Side-chain replacements in an antibody Fv modelled against the B5 domain of phenylalanine-tRNA ligase

The target was the B5 domain of the phenylalanine-tRNA ligase beta subunit from Archaeoglobus fulgidus. The site comprised helices and adjoining loops, with acidic side chains beside a nonpolar surface. All structures and outcomes described here were computed, and none was measured experimentally.

Target sequence: LDVRFMEVDVDEVNSLLGLSLSAEEIKESLEKMRFSCEIEGEKLKVGIPPYRADIMHEWDVIEDVAIGYGYENITP

Starting Fv, numbered sequentially along each of its heavy and light chains: VH: QVQLQQSGPRLVRPSQTLSLTCAISGDSLNYSFLAQNWIRQSPSRGLEWLGYTYYRGGWQNDYAVSVKSRITVNPDTSRNQFTLQLNSVTPEDTALYYCARSFRRLTRFYWGQGTLVTVSS VL: QSALTQPASVSGSPGQSITISCTGTSSDIGSYDYVSWYQQHPDKAPKVLLYYLNRRQSGVSSRFSGSKSGNTASLTISGLQAEDQADYHCSSYTSNGKYVFGGGTKLTVL

At the start, heavy Phe33 lay against target Leu16, Leu17, Trp59, Ile62 and Glu63. Heavy Arg56, Arg104 and Arg105 formed salt bridges, while heavy Leu106 and light Tyr52 covered target Ile67.

The first design carried heavy Ser32Trp in CDR-H1 and ranked lower than the start. Serine had only grazed target Trp59, whereas tryptophan covered the very residues that heavy Phe33 had occupied. The pose shifted and Phe33 moved toward target Ala66 and Tyr71, suggesting that the rings competed for one surface in this background.

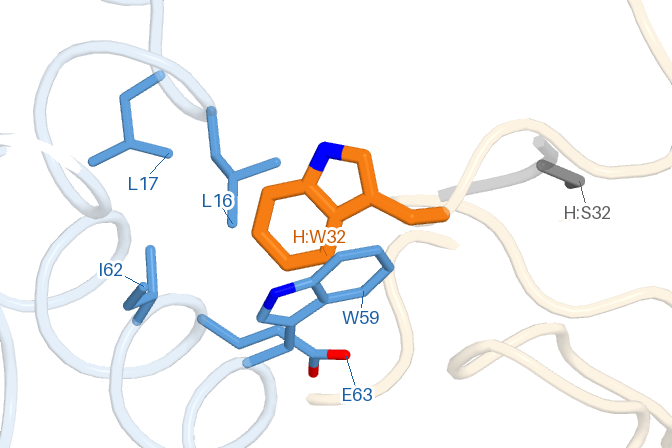
Heavy Ser32Trp, with the old binder laid onto the new pose, showing the old side chain in gray, the new in orange and target Leu16, Leu17, Trp59, Ile62 and Glu63 in blue. Throughout, dashed lines are the polar contacts of just the one model drawn; a bond that most other predictions lack is treated as absent in the text.

Heavy Arg105Phe in CDR-H3 was predicted to destabilize the complex severely. Although close to the like charge of target Arg52, the arginine had formed salt bridges with target Asp54, Glu63 and Asp64 and hydrogen-bonded to the Asp60 backbone. With phenylalanine the Fv could not be placed reliably, probably because a neutral ring could not satisfy this acidic cluster.

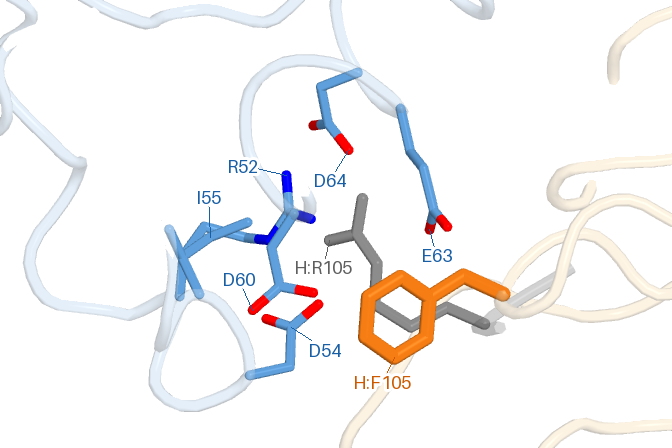
Heavy Arg105Phe with target Arg52, Asp54, Asp60, Glu63 and Asp64.

Light Tyr52Phe in CDR-L2 ranked about level with the start and was not kept. Both rings rested on target Met33 and Ile67, so the hydroxyl appeared dispensable at this stage.

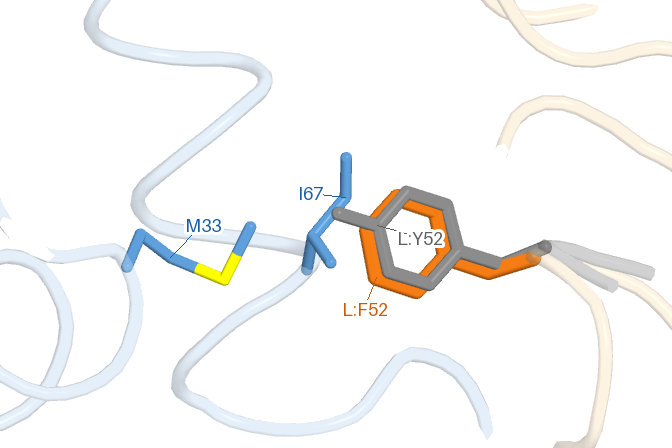
Light Tyr52Phe beside target Met33 and Ile67.

Heavy Ser32Trp/Phe109His/Tyr110Leu with light Arg55Phe ranked higher and became the running best. In a shifted pose, heavy Trp32 lay on target Leu16 and Trp59. Heavy His109 met target Tyr71 and heavy Leu110 brushed it, where their CDR-H3 predecessors had made no lasting contact. Light Phe55 in CDR-L2 exchanged the arginine's hydrogen bond to the target Ile67 backbone for packing on target Lys32 and Met33. Since Ser32Trp alone had been unfavorable, its surroundings probably mattered, but no single replacement could be credited.

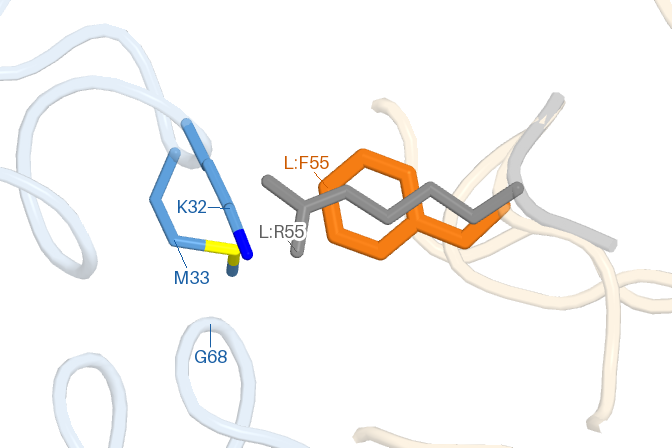
Light Arg55Phe near target Lys32, Met33 and Gly68, with the old binder laid onto the new pose.

Heavy Tyr31Arg in CDR-H1 was predicted to improve binding and was carried forward. Tyrosine had touched target Leu17 and Ile74 and hydrogen-bonded to the Leu17 backbone; arginine bonded to the Ile74 backbone instead. A long, flexible hydrogen-bond donor may have suited the backbone carbonyls here better than a rigid ring.

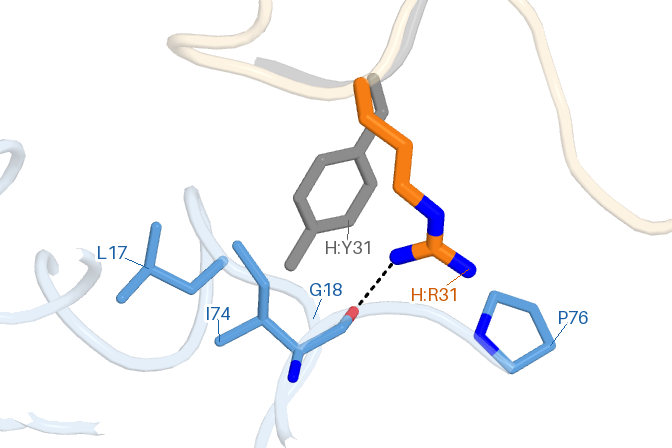
Heavy Tyr31Arg with target Leu17, Gly18, Ile74 and Pro76.

Heavy Phe103Leu in CDR-H3 was computed to be favorable and joined the running best. Leucine kept the same target partners, Ala66, Ile67, Tyr71 and Ile74. Elsewhere, light Gln57 reached target Glu72, and heavy Arg104 lost its salt bridge to target Asp60. The smaller side chain may have fitted the nonpolar patch more easily, although the contacts did not establish this.

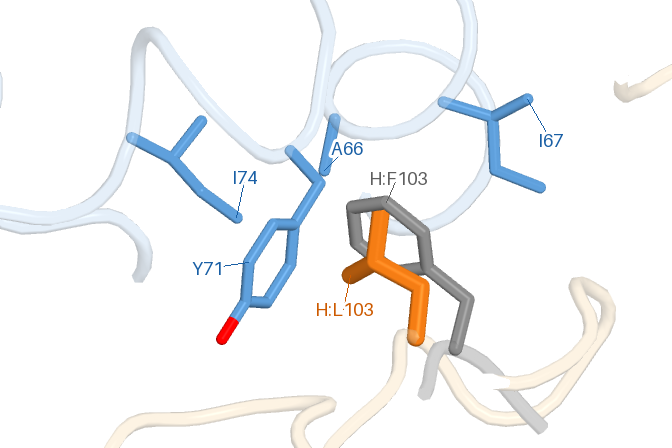
Heavy Phe103Leu among target Ala66, Ile67, Tyr71 and Ile74.

Light Tyr99His in CDR-L3 left the ranking essentially unchanged and was set aside. Neither residue engaged the target consistently, and changes elsewhere, including the return of the bridge between heavy Arg104 and target Asp60, brought no net benefit.

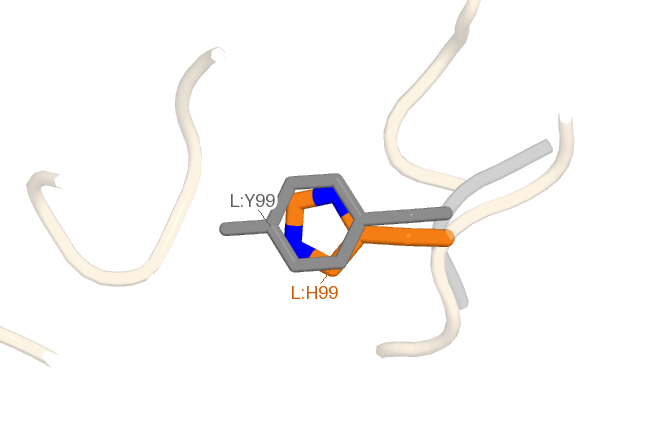
Light Tyr99His, with no target residue near enough to draw.

Heavy Arg108Pro in CDR-H3 was predicted to stabilize the complex and was retained. Neither side chain held a contact with the target. Light Tyr52 gained a hydrogen bond to target Arg52, while polar links from heavy Tyr54 to target Glu63 and from light Asp33 to target Arg34 disappeared. These exchanges did not clearly explain the gain; proline may have restricted the loop to a suitable shape.

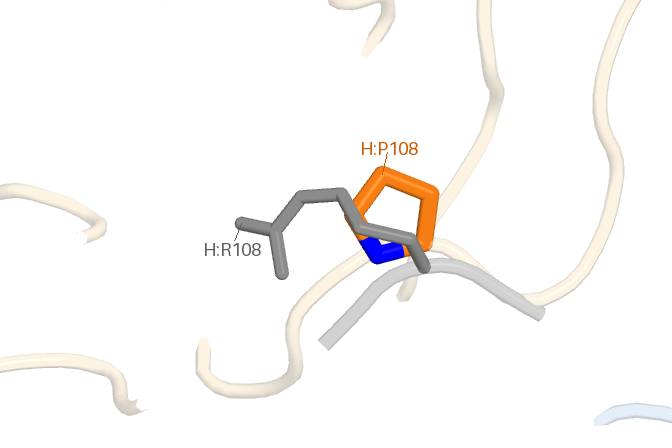
Heavy Arg108Pro, with no target residue within drawing range.

Light Ser58Trp in CDR-L2 was computed to be roughly neutral, so serine stayed. Tryptophan lay against target Glu72, which serine had only skimmed, but extra contact with this charged side chain apparently added little.

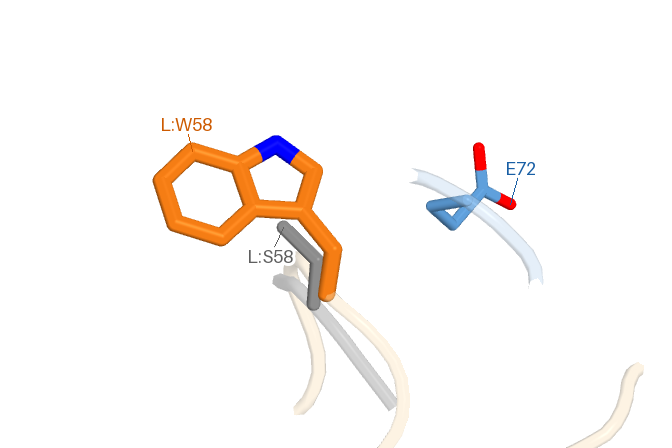
Light Ser58Trp beside target Glu72.

The design combining heavy Trp32Tyr/Phe33Val/Leu110Tyr with light Gly97Ser ranked lower than the running best. Heavy Tyr32 lost target Trp59 and scarcely reached Leu16, and heavy Val33 lost target Trp59 and Ile62. Heavy Tyr110 met target Thr75 instead of Tyr71, while light position 97 remained uninvolved. Thinner coverage around target Trp59 was a plausible cause, though the replacements were not separated.

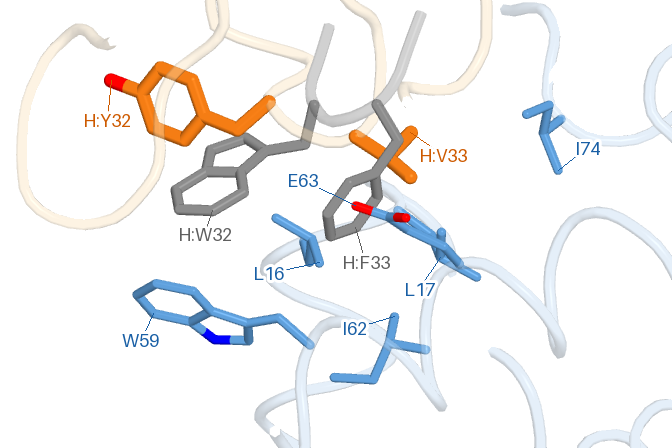
Heavy Trp32Tyr/Phe33Val with target Leu16, Leu17, Trp59, Ile62, Glu63 and Ile74.

Heavy Leu106Trp in CDR-H3 was predicted to impair binding greatly. Leucine had sat on target Ile67, and tryptophan extended to Gly70 and Tyr71 as well. However, heavy Leu103 lost target Tyr71 and light Tyr52 lost target Ile67. The bulky indole seemed to gain its contacts by displacing its neighbors.

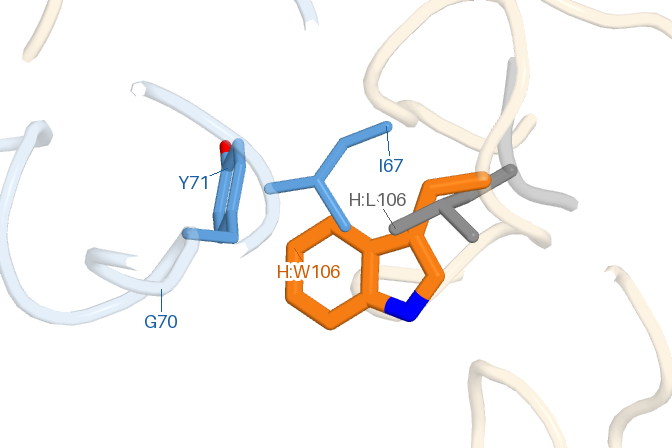
Heavy Leu106Trp against target Ile67, Gly70 and Tyr71.

With heavy Arg56Lys in CDR-H2, the ranking hardly moved and the running best stood. Lysine reproduced the arginine's packing on target Trp59 and its salt bridges to Asp60 and Glu63, as expected of another long, positive side chain.

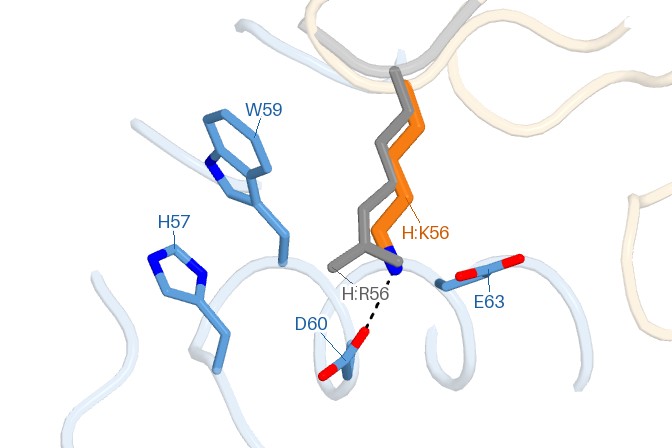
Heavy Arg56Lys with target His57, Trp59, Asp60 and Glu63.

Heavy Trp32Pro/Leu34Ala/Gly57Ser with light Phe55Arg was computed to be strongly unfavorable. Heavy Pro32 kept target Leu16 but lost Trp59, heavy Ala34 no longer reached target Tyr71, and heavy Ser57, like glycine, only grazed target Trp59. Light Arg55 traded packing on target Lys32 and Met33 for hydrogen bonds to the Lys32 and Ile67 backbones. New polar contacts apparently did not offset the lost packing and the hydrogen bonds lost elsewhere, though each replacement's share was unknown.

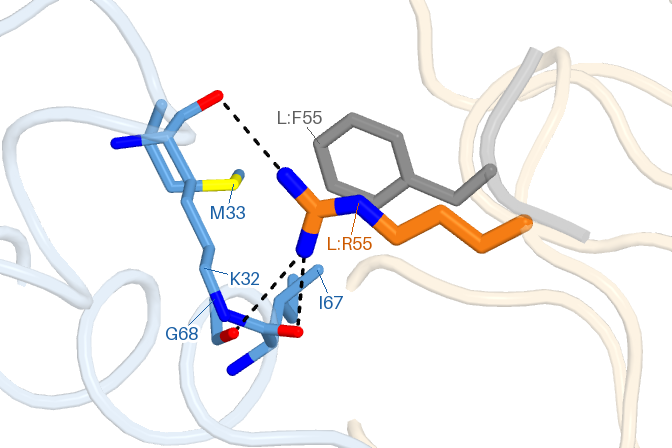
Light Phe55Arg with target Lys32, Met33, Ile67 and Gly68.

Light Ser58Thr ranked alongside the running best and was not adopted. Threonine turned a marginal contact with target Glu72 into a hydrogen bond, which may have offered little over bonding to water.

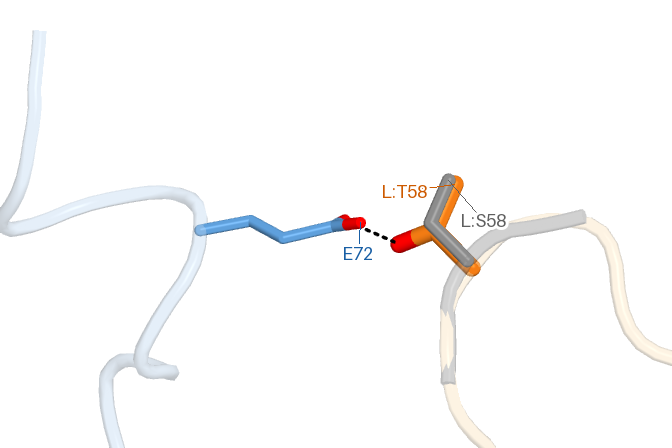
Light Ser58Thr next to target Glu72.

Light Ser58Lys made no appreciable difference to predicted binding and was dropped. Lysine lay more fully against target Glu72 than serine had, but formed no salt bridge, and light Gln57 lost its hydrogen bond to that glutamate. The position thus seemed indifferent to aromatic, small polar or positive side chains.

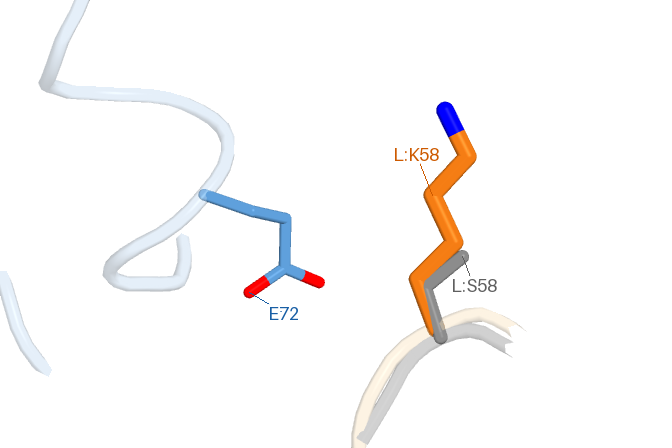
Light Ser58Lys with target Glu72.

Heavy Phe33Glu/Leu103Gln with light Tyr34Ile/Phe55Gly ranked far lower. No dependable pose emerged, so new contacts could not be assigned. The heavy replacements put charged or polar groups where nonpolar ones had covered the surfaces around target Trp59 and Ile67. The light replacements removed a tyrosine that had hydrogen-bonded to target Arg52 and Asp54 and a ring that had rested on target Lys32 and Met33. Any of these could have contributed.

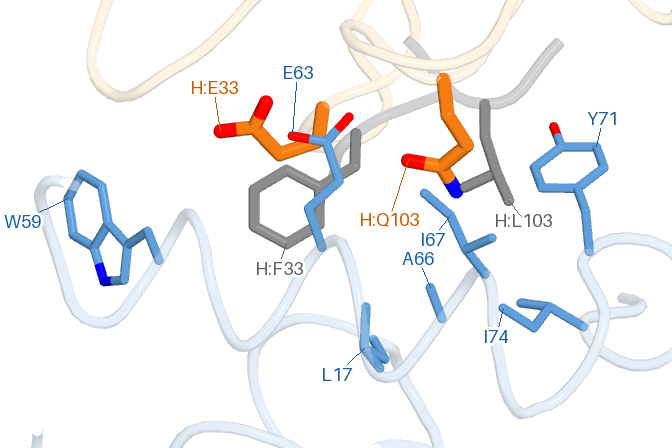
Heavy Phe33Glu/Leu103Gln with target Leu17, Trp59, Glu63, Ala66, Ile67, Tyr71 and Ile74.

Heavy Arg56Leu had little computed effect, and arginine was kept. Leucine gave up the salt bridges to target Asp60 and Glu63 but still lay on Trp59. Together with the lysine result, this suggested that charge was dispensable here; all three residues shared the contact with the target tryptophan.

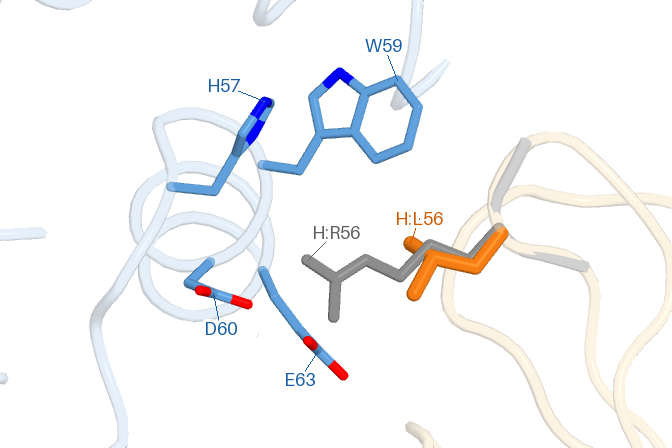
Heavy Arg56Leu near target His57, Trp59, Asp60 and Glu63.

Heavy Trp32Ile/Leu110Tyr with light Ser31Gly/Gln57Pro was predicted to destabilize the complex greatly. Heavy Ile32 retained target Leu16 and Trp59, and heavy Tyr110 retained target Tyr71 while adding a hydrogen bond to Thr75. Light Gly31 lost a faint contact with target Tyr51, and light Pro57 lost the hydrogen bond to target Glu72. Elsewhere, heavy Phe33 left target Leu16 and light Tyr34 lost its bond to target Asp54. These scattered losses may have outweighed the gains, but no single cause was isolated.

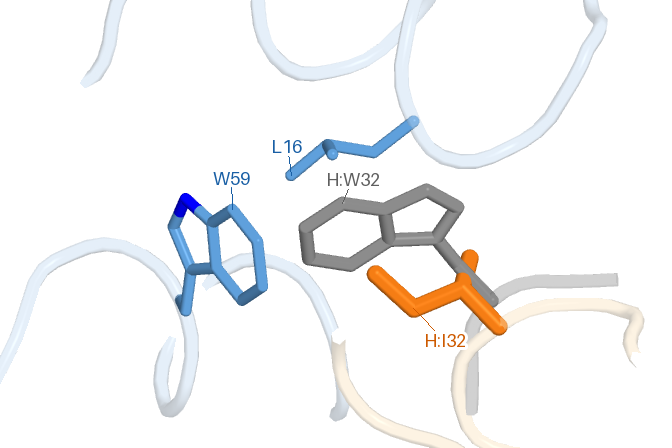
Heavy Trp32Ile beside target Leu16 and Trp59.

The best design overall carried heavy Tyr31Arg/Ser32Trp/Phe103Leu/Arg108Pro/Phe109His/Tyr110Leu and light Arg55Phe. It ranked far higher than the start, and its interface was predicted with confidence.

Final Fv: VH: QVQLQQSGPRLVRPSQTLSLTCAISGDSLNRWFLAQNWIRQSPSRGLEWLGYTYYRGGWQNDYAVSVKSRITVNPDTSRNQFTLQLNSVTPEDTALYYCARSLRRLTPHLWGQGTLVTVSS VL: QSALTQPASVSGSPGQSITISCTGTSSDIGSYDYVSWYQQHPDKAPKVLLYYLNFRQSGVSSRFSGSKSGNTASLTISGLQAEDQADYHCSSYTSNGKYVFGGGTKLTVL

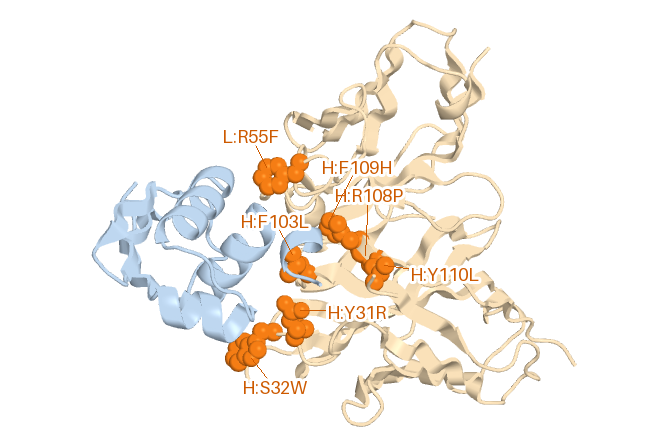
The whole final complex, with the target in pale blue, the binder in pale orange and side chains that differ from the start as orange spheres.

Taken together, the predictions favored a positive anchor flanked by closely fitted nonpolar side chains. Heavy Arg105 supplied the anchor among target Asp54, Asp60, Glu63 and Asp64. Leucines suited heavy positions 103 and 106 over target Ile67, arginine at heavy 31 bonded to the target backbone, and proline was preferred at heavy 108 without direct contact. Evidence from combined replacements, and therefore less certain, supported large aromatics at heavy 32 and 33 over target Leu16 and Trp59; heavy Leu34, His109 and Leu110 around target Tyr71; light Phe55 on target Lys32 and Met33; and light Tyr34 bonded to target Arg52 and Asp54.

Heavy 56 and light 52, 58 and 99 tolerated the replacements tried, without gain. The predictions disfavored exchanging the anchoring arginine for a neutral ring, crowding heavy 106 with tryptophan, introducing heavy Trp32 alone, and combinations that shrank the nonpolar contact residues or made them polar.